# A nanobody interface with a DUF1476 protein

The target was a DUF1476 domain-containing protein from Pseudomonadota, possibly a single domain of it.

Target sequence: MGRLFEDRERAEELLFARSEEARFLAHCNALRKLAAYAGERRGLDMQATETYAETLISLSVEGHRDAELLEQVRADIAARNDTIDASEMTAVFGRCLASAAEEMRATR

Starting nanobody, numbered sequentially along the chain: QVQLVESGGGLVQPGGSLRLSCAASRSISSLFRVGWYRQAPGKERESVASHYRGGITFYADSVKGRFTISRDNAKNTVYLQMNSLKPEDTAVYYCTTWKLASNTVSWGQGTQVTVSS

Modelled complex:
Amino acid sequence: MGRLFEDRERAEELLFARSEEARFLAHCNALRKLAAYAGERRGLDMQATETYAETLISLSVEGHRDAELLEQVRADIAARNDTIDASEMTAVFGRCLASAAEEMRATR
Amino acid sequence: QVQLVESGGGLVQPGGSLRLSCAASRSISSLFRVGWYRQAPGKERESVASHYRGGITFYADSVKGRFTISRDNAKNTVYLQMNSLKPEDTAVYYCTTWKLASNTVSWGQGTQVTVSS
């Protein structure tokens, strides 16, 4: 992990103005991780999982609250004859948030 | 690939205003982030302003309250309104876009802004 040039030609050249922007992007990354978790349970391939992540991020930046997004994710998992209750969904997202925050610190 | 062309730079006296424009070759409405960066001679490139889909914006402390980023999706154009310009704002200003799905960043070639008596 850590400071890498692996995304040098993509996102790496984007220096962020403030730690507030970095925290905003860590939250977006947590939603990306949530989408990956849900994608695994729903049997989505890589492209479909990325599309799902973009959908969650778009809803978030357009003003939807995390609780609303978690209920949508639960419903989407349930549509595949799989079940996760609300407290478990919250715990999964908490781990996504923690993982995204740790990754942000490791890249500083 | 999105091609970006900046315009609106020039020489201005301290306290003056400029509006930079960045014309995109393709629709910008779906882009996750648009932004402006600047680089003065001998210095590292720094973020000046960013605008995310949904209207969320961030500014460098040094320009907050003086600069405003906006985008006009109908014109495929990103703007940077620069007011109360200072000699310290002298730099080449670059427009940038970030497409989230492909993790692709595009840069313009830059426009010179010079703030001098």

Every structure and binding outcome described here was computed, and none was measured.

## CDR2 and the patch around target Glu21

The first variant made the mutations F32M, Y52L and F58W in the starting design. Binder Phe32 had rested on target Leu25 and Ile57, and binder Phe58 on target Glu20, Glu21 and Phe24. Binder Tyr52 had hydrogen-bonded to target Glu21 while lying against it, Phe24 and Leu25. The modelled interaction became far weaker, so the starting design remained the current lead. No reliable binding pose emerged. Reshaping three aromatic side chains at once probably spoiled the fit, though no single mutation could be blamed.

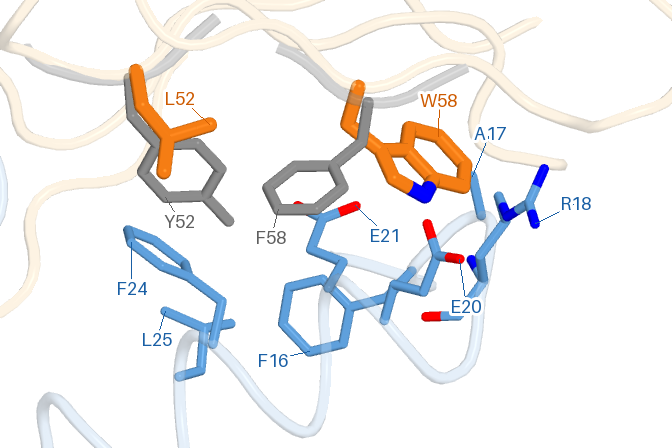
Y52L and F58W are laid onto the earlier pose near target Glu20, Glu21, Phe24 and Leu25, with old side chains gray, new ones orange and target residues blue. Throughout, dashed lines are the polar contacts of just the one model drawn; some don't hold up in repeat predictions, and the text doesn't count them.

Next came F58M, A101F and N103H. Binder Phe58 had covered the patch around target Phe24, while in CDR3, Ala101 had only grazed target Glu50 and Glu54 and Asn103 had no steady partner. The predicted effect was strongly negative, and the binder could not be placed with confidence. Methionine is hydrophobic but flexible, and may have been a poor substitute for a flat ring.

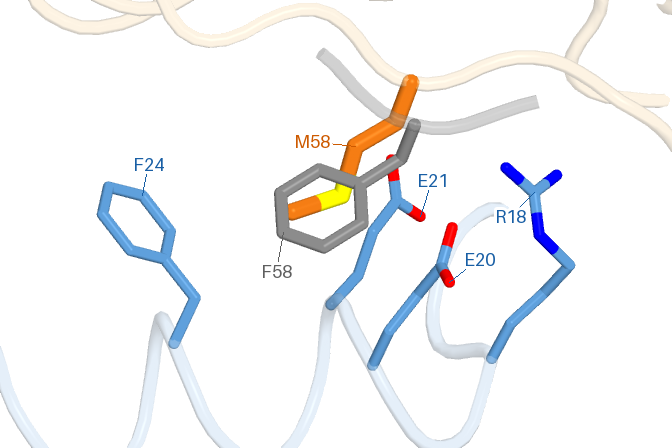
F58M is shown with target Arg18, Glu20, Glu21 and Phe24.

Another variant paired the same F58M and A101F with R53K, replacing a CDR2 arginine that had hydrogen-bonded to target Ser58. This was expected to reduce affinity greatly. With no dependable pose to inspect, suspicion fell on the two shared mutations.

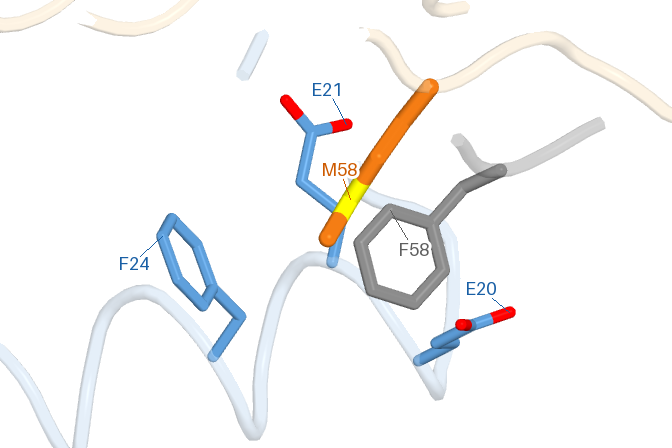
F58M appears beside target Glu20, Glu21 and Phe24.

F58M and A101F were then joined by T104E, at a binder threonine with no lasting target contact. The modelled interface deteriorated sharply, again leaving no trustworthy pose. Changing the third mutation had made no difference, but the effects of F58M and A101F were still entangled.

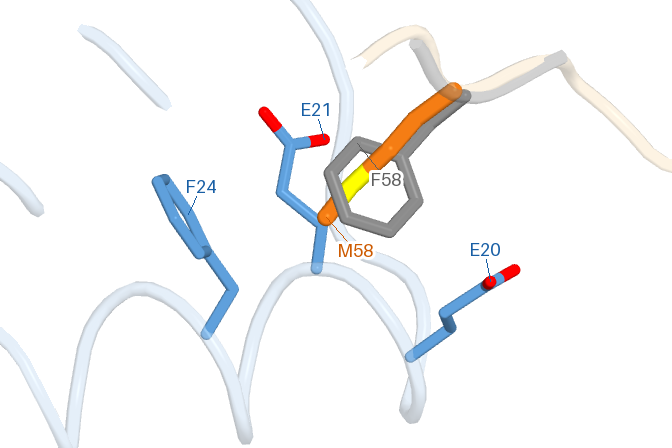
This variant's F58M is drawn against target Glu20, Glu21 and Phe24.

S50G and A101D changed binder Ser50, which had hydrogen-bonded to target Glu21, and the alanine near target Glu50 and Glu54. The modelled interaction got much weaker and had no well-defined geometry. Either mutation offered a plausible cause: glycine has no hydroxyl to donate a hydrogen bond, and aspartate would bring negative charge toward acidic neighbors.

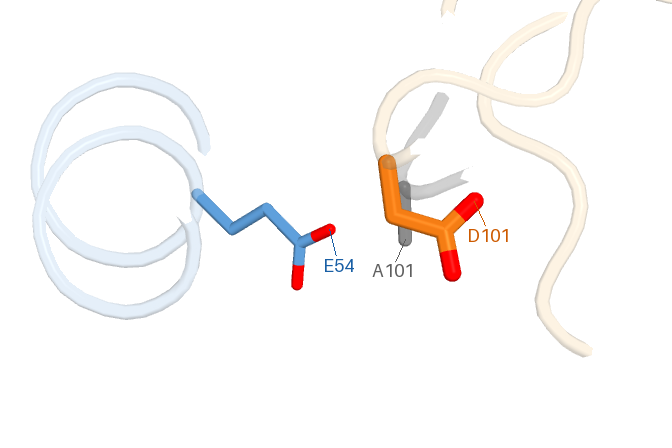
A101D is shown with target Glu54.

S50T, F58W and Y59F altered the binder's serine at target Glu21, its ring at target Phe24, and its Tyr59, which had brushed target Ala17 and Arg18. A large loss of affinity was predicted, and no convincing pose formed. Although these substitutions are chemically conservative, threonine and tryptophan both add bulk, which this patch may have had little room for.

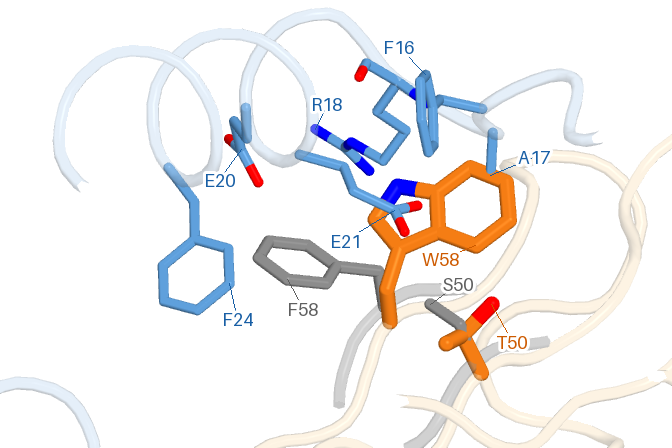
F58W and S50T are laid onto the earlier pose near target Glu20, Glu21 and Phe24.

## CDR3, CDR1 and their CDR2 neighbors

G54P, A101F and T104E replaced binder residues that had contributed little contact. Gly54 had skimmed target Val61, Ala101 had sat at the edge of target Glu50 and Glu54, and Thr104 had no partner. The predicted effect was about neutral, and the variant was not kept. In a shifted pose, binder Pro54 met target Val61, binder Phe101 lay against target Arg32, Glu50 and Ala53, and binder Phe32 gained target Cys28. Glu104 stayed unengaged. A ring at position 101 could evidently be accommodated, though the added contacts brought no net gain.

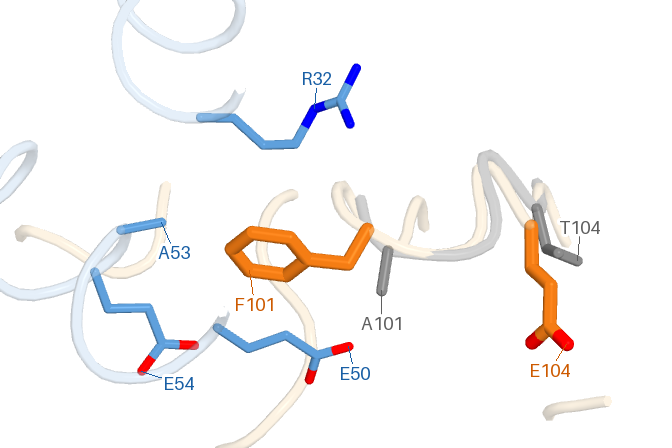
A101F and T104E are shown with target Arg32, Glu50, Ala53 and Glu54, with the old binder laid onto the new pose.

L100I and N103W changed binder Leu100, which had leaned on target Ile57, and the unengaged Asn103. The modelled interface deteriorated. The pose moved, with binder Ile100 touching target Cys28 and Ile57, binder Trp103 reaching target Asn29 and Arg32, and binder Phe32 adding target Cys28. These extra contacts did not explain the decline.

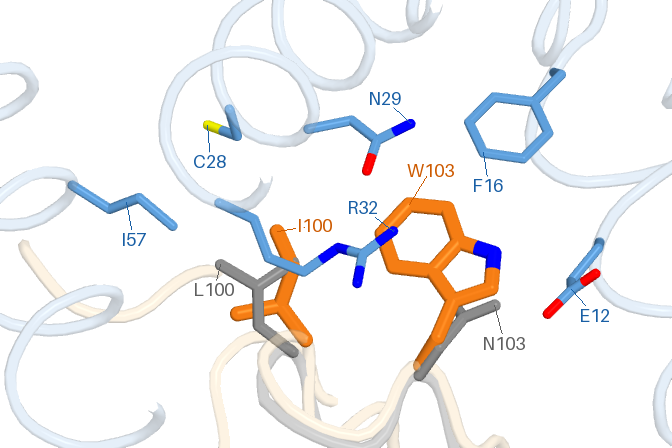
N103W and L100I appear near target Cys28, Asn29, Arg32 and Ile57, with the old binder laid onto the new pose.

R33K and Y52E both changed partners of target Glu21. Binder Arg33 had formed a salt bridge with it and touched target Phe16, while binder Tyr52 had supplied a hydrogen bond and ring contacts. The predicted effect was severely negative, with no credible pose. A likely contributor was Glu52, which removed the ring and would have put like charge beside target Glu21.

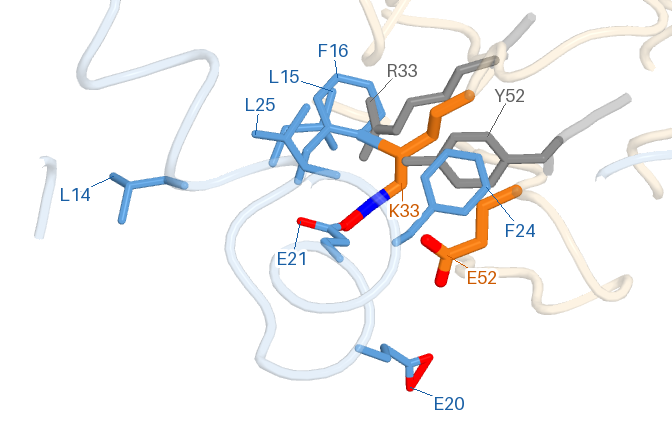
Y52E and R33K are shown with target Phe16, Glu21, Phe24 and Leu25.

R33F replaced the same salt-bridging arginine, alongside V105I at a binder valine with no steady contact. The pair was expected to reduce affinity. In an altered pose, binder Phe33 scarcely reached target Glu21, binder Ile105 met target Ala11, and binder Phe32 gained target Cys28. The salt bridge was gone, but its loss could not be separated from the larger side chain at 105 or the change in pose.

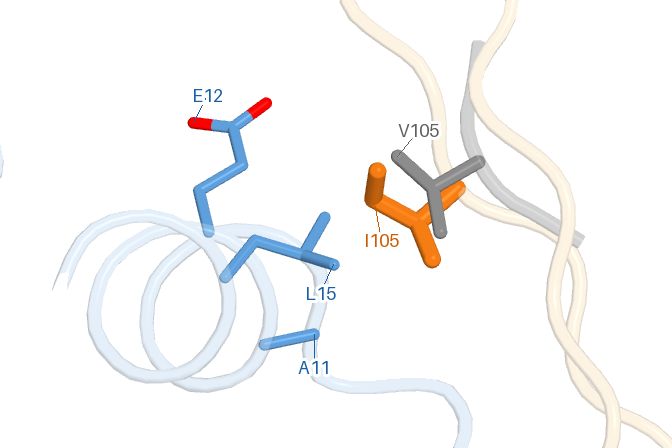
V105I is shown near target Ala11, Glu12 and Leu15, with the old binder laid onto the new pose.

R53K and A101F were next tried as a pair, replacing the arginine bonded to target Ser58 and the alanine beside target Glu50 and Glu54. The modelled interaction got stronger, and this variant became the current lead. Binder Lys53 only grazed target Val61, but binder Phe101 settled against target Arg32, Glu50 and Ala53, and binder Phe32 gained target Phe24. The new ring plausibly helped by covering the alanine and the carbon stems of the charged residues, although neither mutation was tested alone. The earlier R53K, F58M, A101F variant differed from this one only by F58M, which pinned its collapse on that mutation.

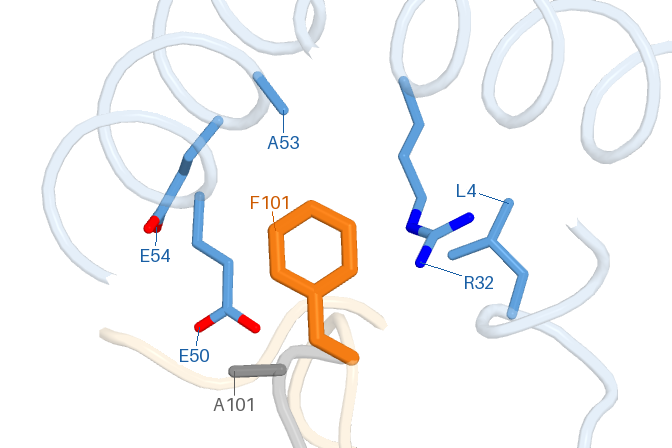
A101F is drawn with target Arg32, Glu50, Ala53 and Glu54, with the old binder laid onto the new pose.

## The CDR2 turn and CDR3 position 103

With Lys53 and Phe101 carried forward, the next variant added I56T, F58V and N103R. Binder Ile56 had touched target Phe24 and Val61, binder Phe58 still covered target Glu20, Glu21 and Phe24, and binder Asn103 now brushed target Glu6. The modelled interface deteriorated drastically, and no pose could be trusted. Smaller side chains at 56 and 58 probably stripped hydrophobic cover from target Phe24, though the arginine may also have mattered.

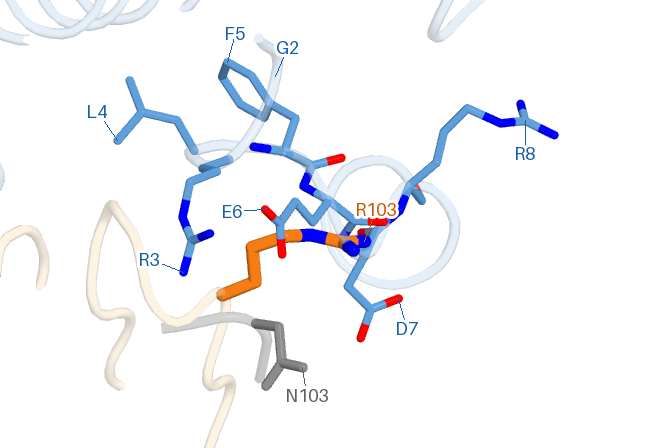
N103R is laid onto the earlier pose near target residues Gly2 through Arg8.

G54S and N103S changed binder residues in only glancing contact with target Val61 and Glu6, respectively. The predicted effect was negative. Binder Ser54 rested on target Val61, while Ser103 found no partner. As the pose shifted, the binder's Phe32, Leu100 and Val105 parted from the target's Phe24, Glu54 and Leu14, respectively. Those distant losses may have outweighed the local gain.

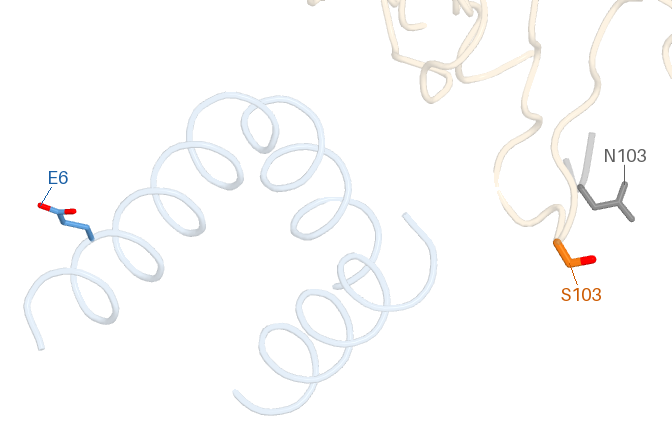
N103S is shown beside target Glu6.

R33Y, G54P and N103H revisited those two lightly engaged positions and the arginine paired with target Glu21. The combination was expected to enhance affinity, and all three mutations entered the current lead. Binder Tyr33 hardly reached target Glu21, binder Pro54 sat against target Val61, and His103 had no steady contact. The Arg33 salt bridge was therefore dispensable in this setting.

The pose also shifted. Binder Lys53 met target Glu54, binder Trp98 engaged target Leu25, and binder Lys99 formed a salt bridge with target Glu50. In exchange, the binder's Phe32, Ile56 and Leu100 let go of the target's Phe24, Val61 and Glu54, respectively. Proline may have stiffened the turn in a way that suited this arrangement, but it had also appeared in a neutral variant, so the credit belonged to the set.

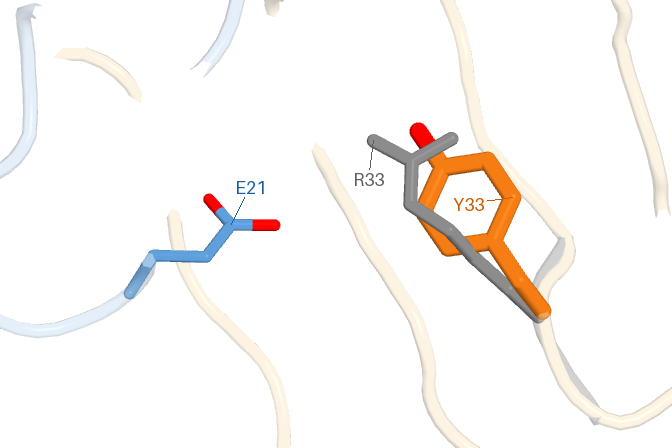
R33Y appears with target Glu21, with the old binder laid onto the new pose.

## CDR3 against the target helices

L100F and V105I followed. Binder Leu100 had nestled against target Arg32, Ala53 and Ile57, its backbone hydrogen-bonded to target Glu50, while binder Val105 had no steady partner. The modelled interaction got weaker. Binder Phe100 contacted target Cys28, Asn29, Arg32 and Ile57, binder Ile105 reached target Arg10 and Leu14, and binder Ile56 regained target Val61. However, target Glu50 lost its salt bridge to Lys99 and its hydrogen bonds to the CDR3 backbone, and target Glu54 lost binder Lys53. The bulkier side chains seemed to have shifted the binder away from these polar partners.

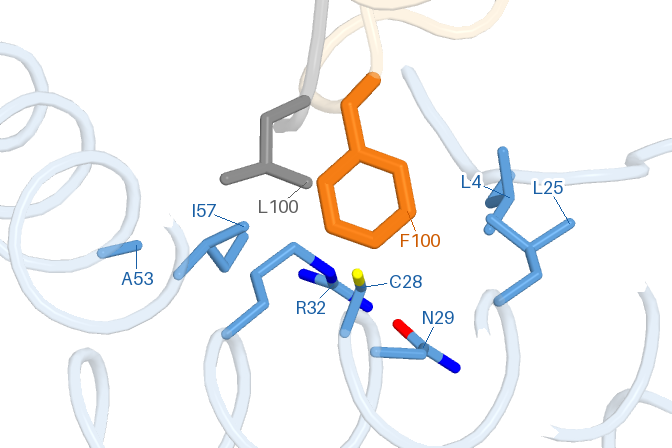
L100F is shown among target Cys28, Asn29, Arg32, Ala53 and Ile57.

P54G, W98Y and F101S replaced the binder's proline on target Val61, its tryptophan on target Leu25, and its phenylalanine on target Arg32, Thr49, Glu50 and Ala53. Predicted affinity fell steeply. In the new pose, binder Gly54 merely skimmed target Val61, binder Tyr98 touched target Phe5 and hydrogen-bonded to the target's Leu4 backbone, and the backbone of binder Ser101 bonded to target Glu54. The binder's Phe32 and Ile56 regained target Phe24 and Val61, but its Lys53 lost target Glu54, and its Lys99 and Leu100 lost target Glu50. Shrinking the large CDR3 side chains probably unseated the loop.

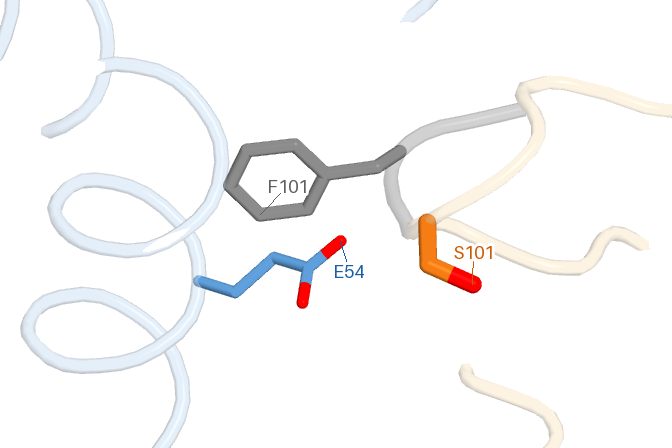
F101S is drawn beside target Glu54, with the old binder laid onto the new pose.

W98Y, L100F and H103N changed the tryptophan on target Leu25, the leucine on target Arg32, Ala53 and Ile57, and the unengaged histidine. The modelled interface deteriorated greatly. Neither Tyr98 nor Asn103 held a steady contact, and binder Phe100 moved to target Cys28, Asn29 and Arg32. The binder's Ile56 and Val105 picked up target Val61 and Arg10, but target Glu50 again lost Lys99 and the CDR3 backbone. This echoed the earlier L100F variant, and losing the tryptophan contact may have deepened the damage.

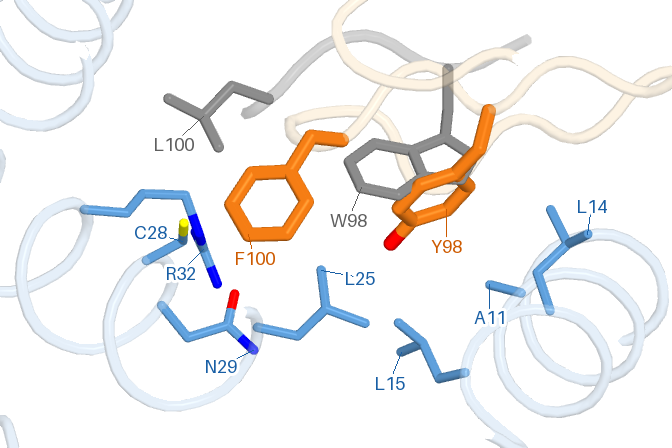
L100F and W98Y are shown with target Leu25, Cys28, Asn29 and Arg32.

## The whole interface

The best design carried R33Y, R53K, G54P, A101F and N103H. Its modelled interaction was far stronger than that of the starting design, and its interface was predicted with confidence.

Final sequence: QVQLVESGGGLVQPGGSLRLSCAASRSISSLFYVGWYRQAPGKERESVASHYKPGITFYADSVKGRFTISRDNAKNTVYLQMNSLKPEDTAVYYCTTWKLFSHTVSWGQGTQVTVSS

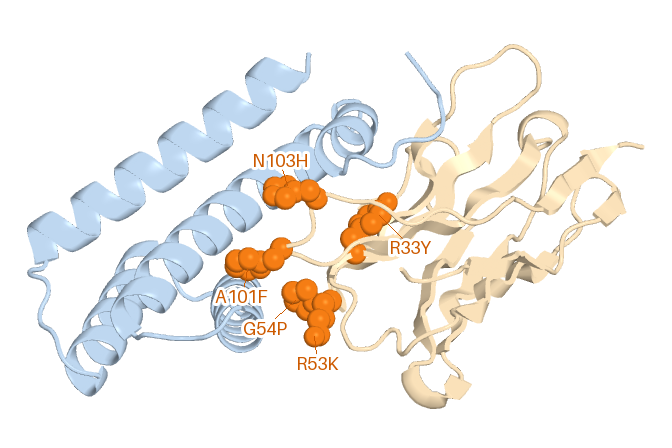
The final complex is shown with the target pale blue, the binder pale orange and the side chains that differ from the start as orange spheres.

Around target Glu20, Glu21, Phe24 and Leu25, the predictions favored the binder's aromatic Tyr52, Phe58 and Trp98, supported by aliphatic Ile56, with the hydroxyls of Ser50 and Tyr52 bonded to target Glu21. The evidence was clearest for Phe58, since the others changed only alongside further mutations. Binder Phe32 covered target Cys28 and Ile57, and binder Pro54 covered target Val61.

Around target Arg32, Glu50 and Ala53, they favored leucine at binder position 100 and a phenyl ring at 101, with both backbones bonded to target Glu50. The binder's Lys99 and Lys53 supplied positive charge for target Glu50 and Glu54. Its Tyr33 and His103 came with an improvement but had no clear contact role.

The predictions disfavored variants that replaced binder Ser50, Tyr52, Phe58, Trp98 or Leu100, or that put acidic side chains at 52 or 101 near the target's glutamates. They also disfavored added bulk at 100 and 105 that gained hydrophobic contacts while drawing CDR3 away from target Glu50.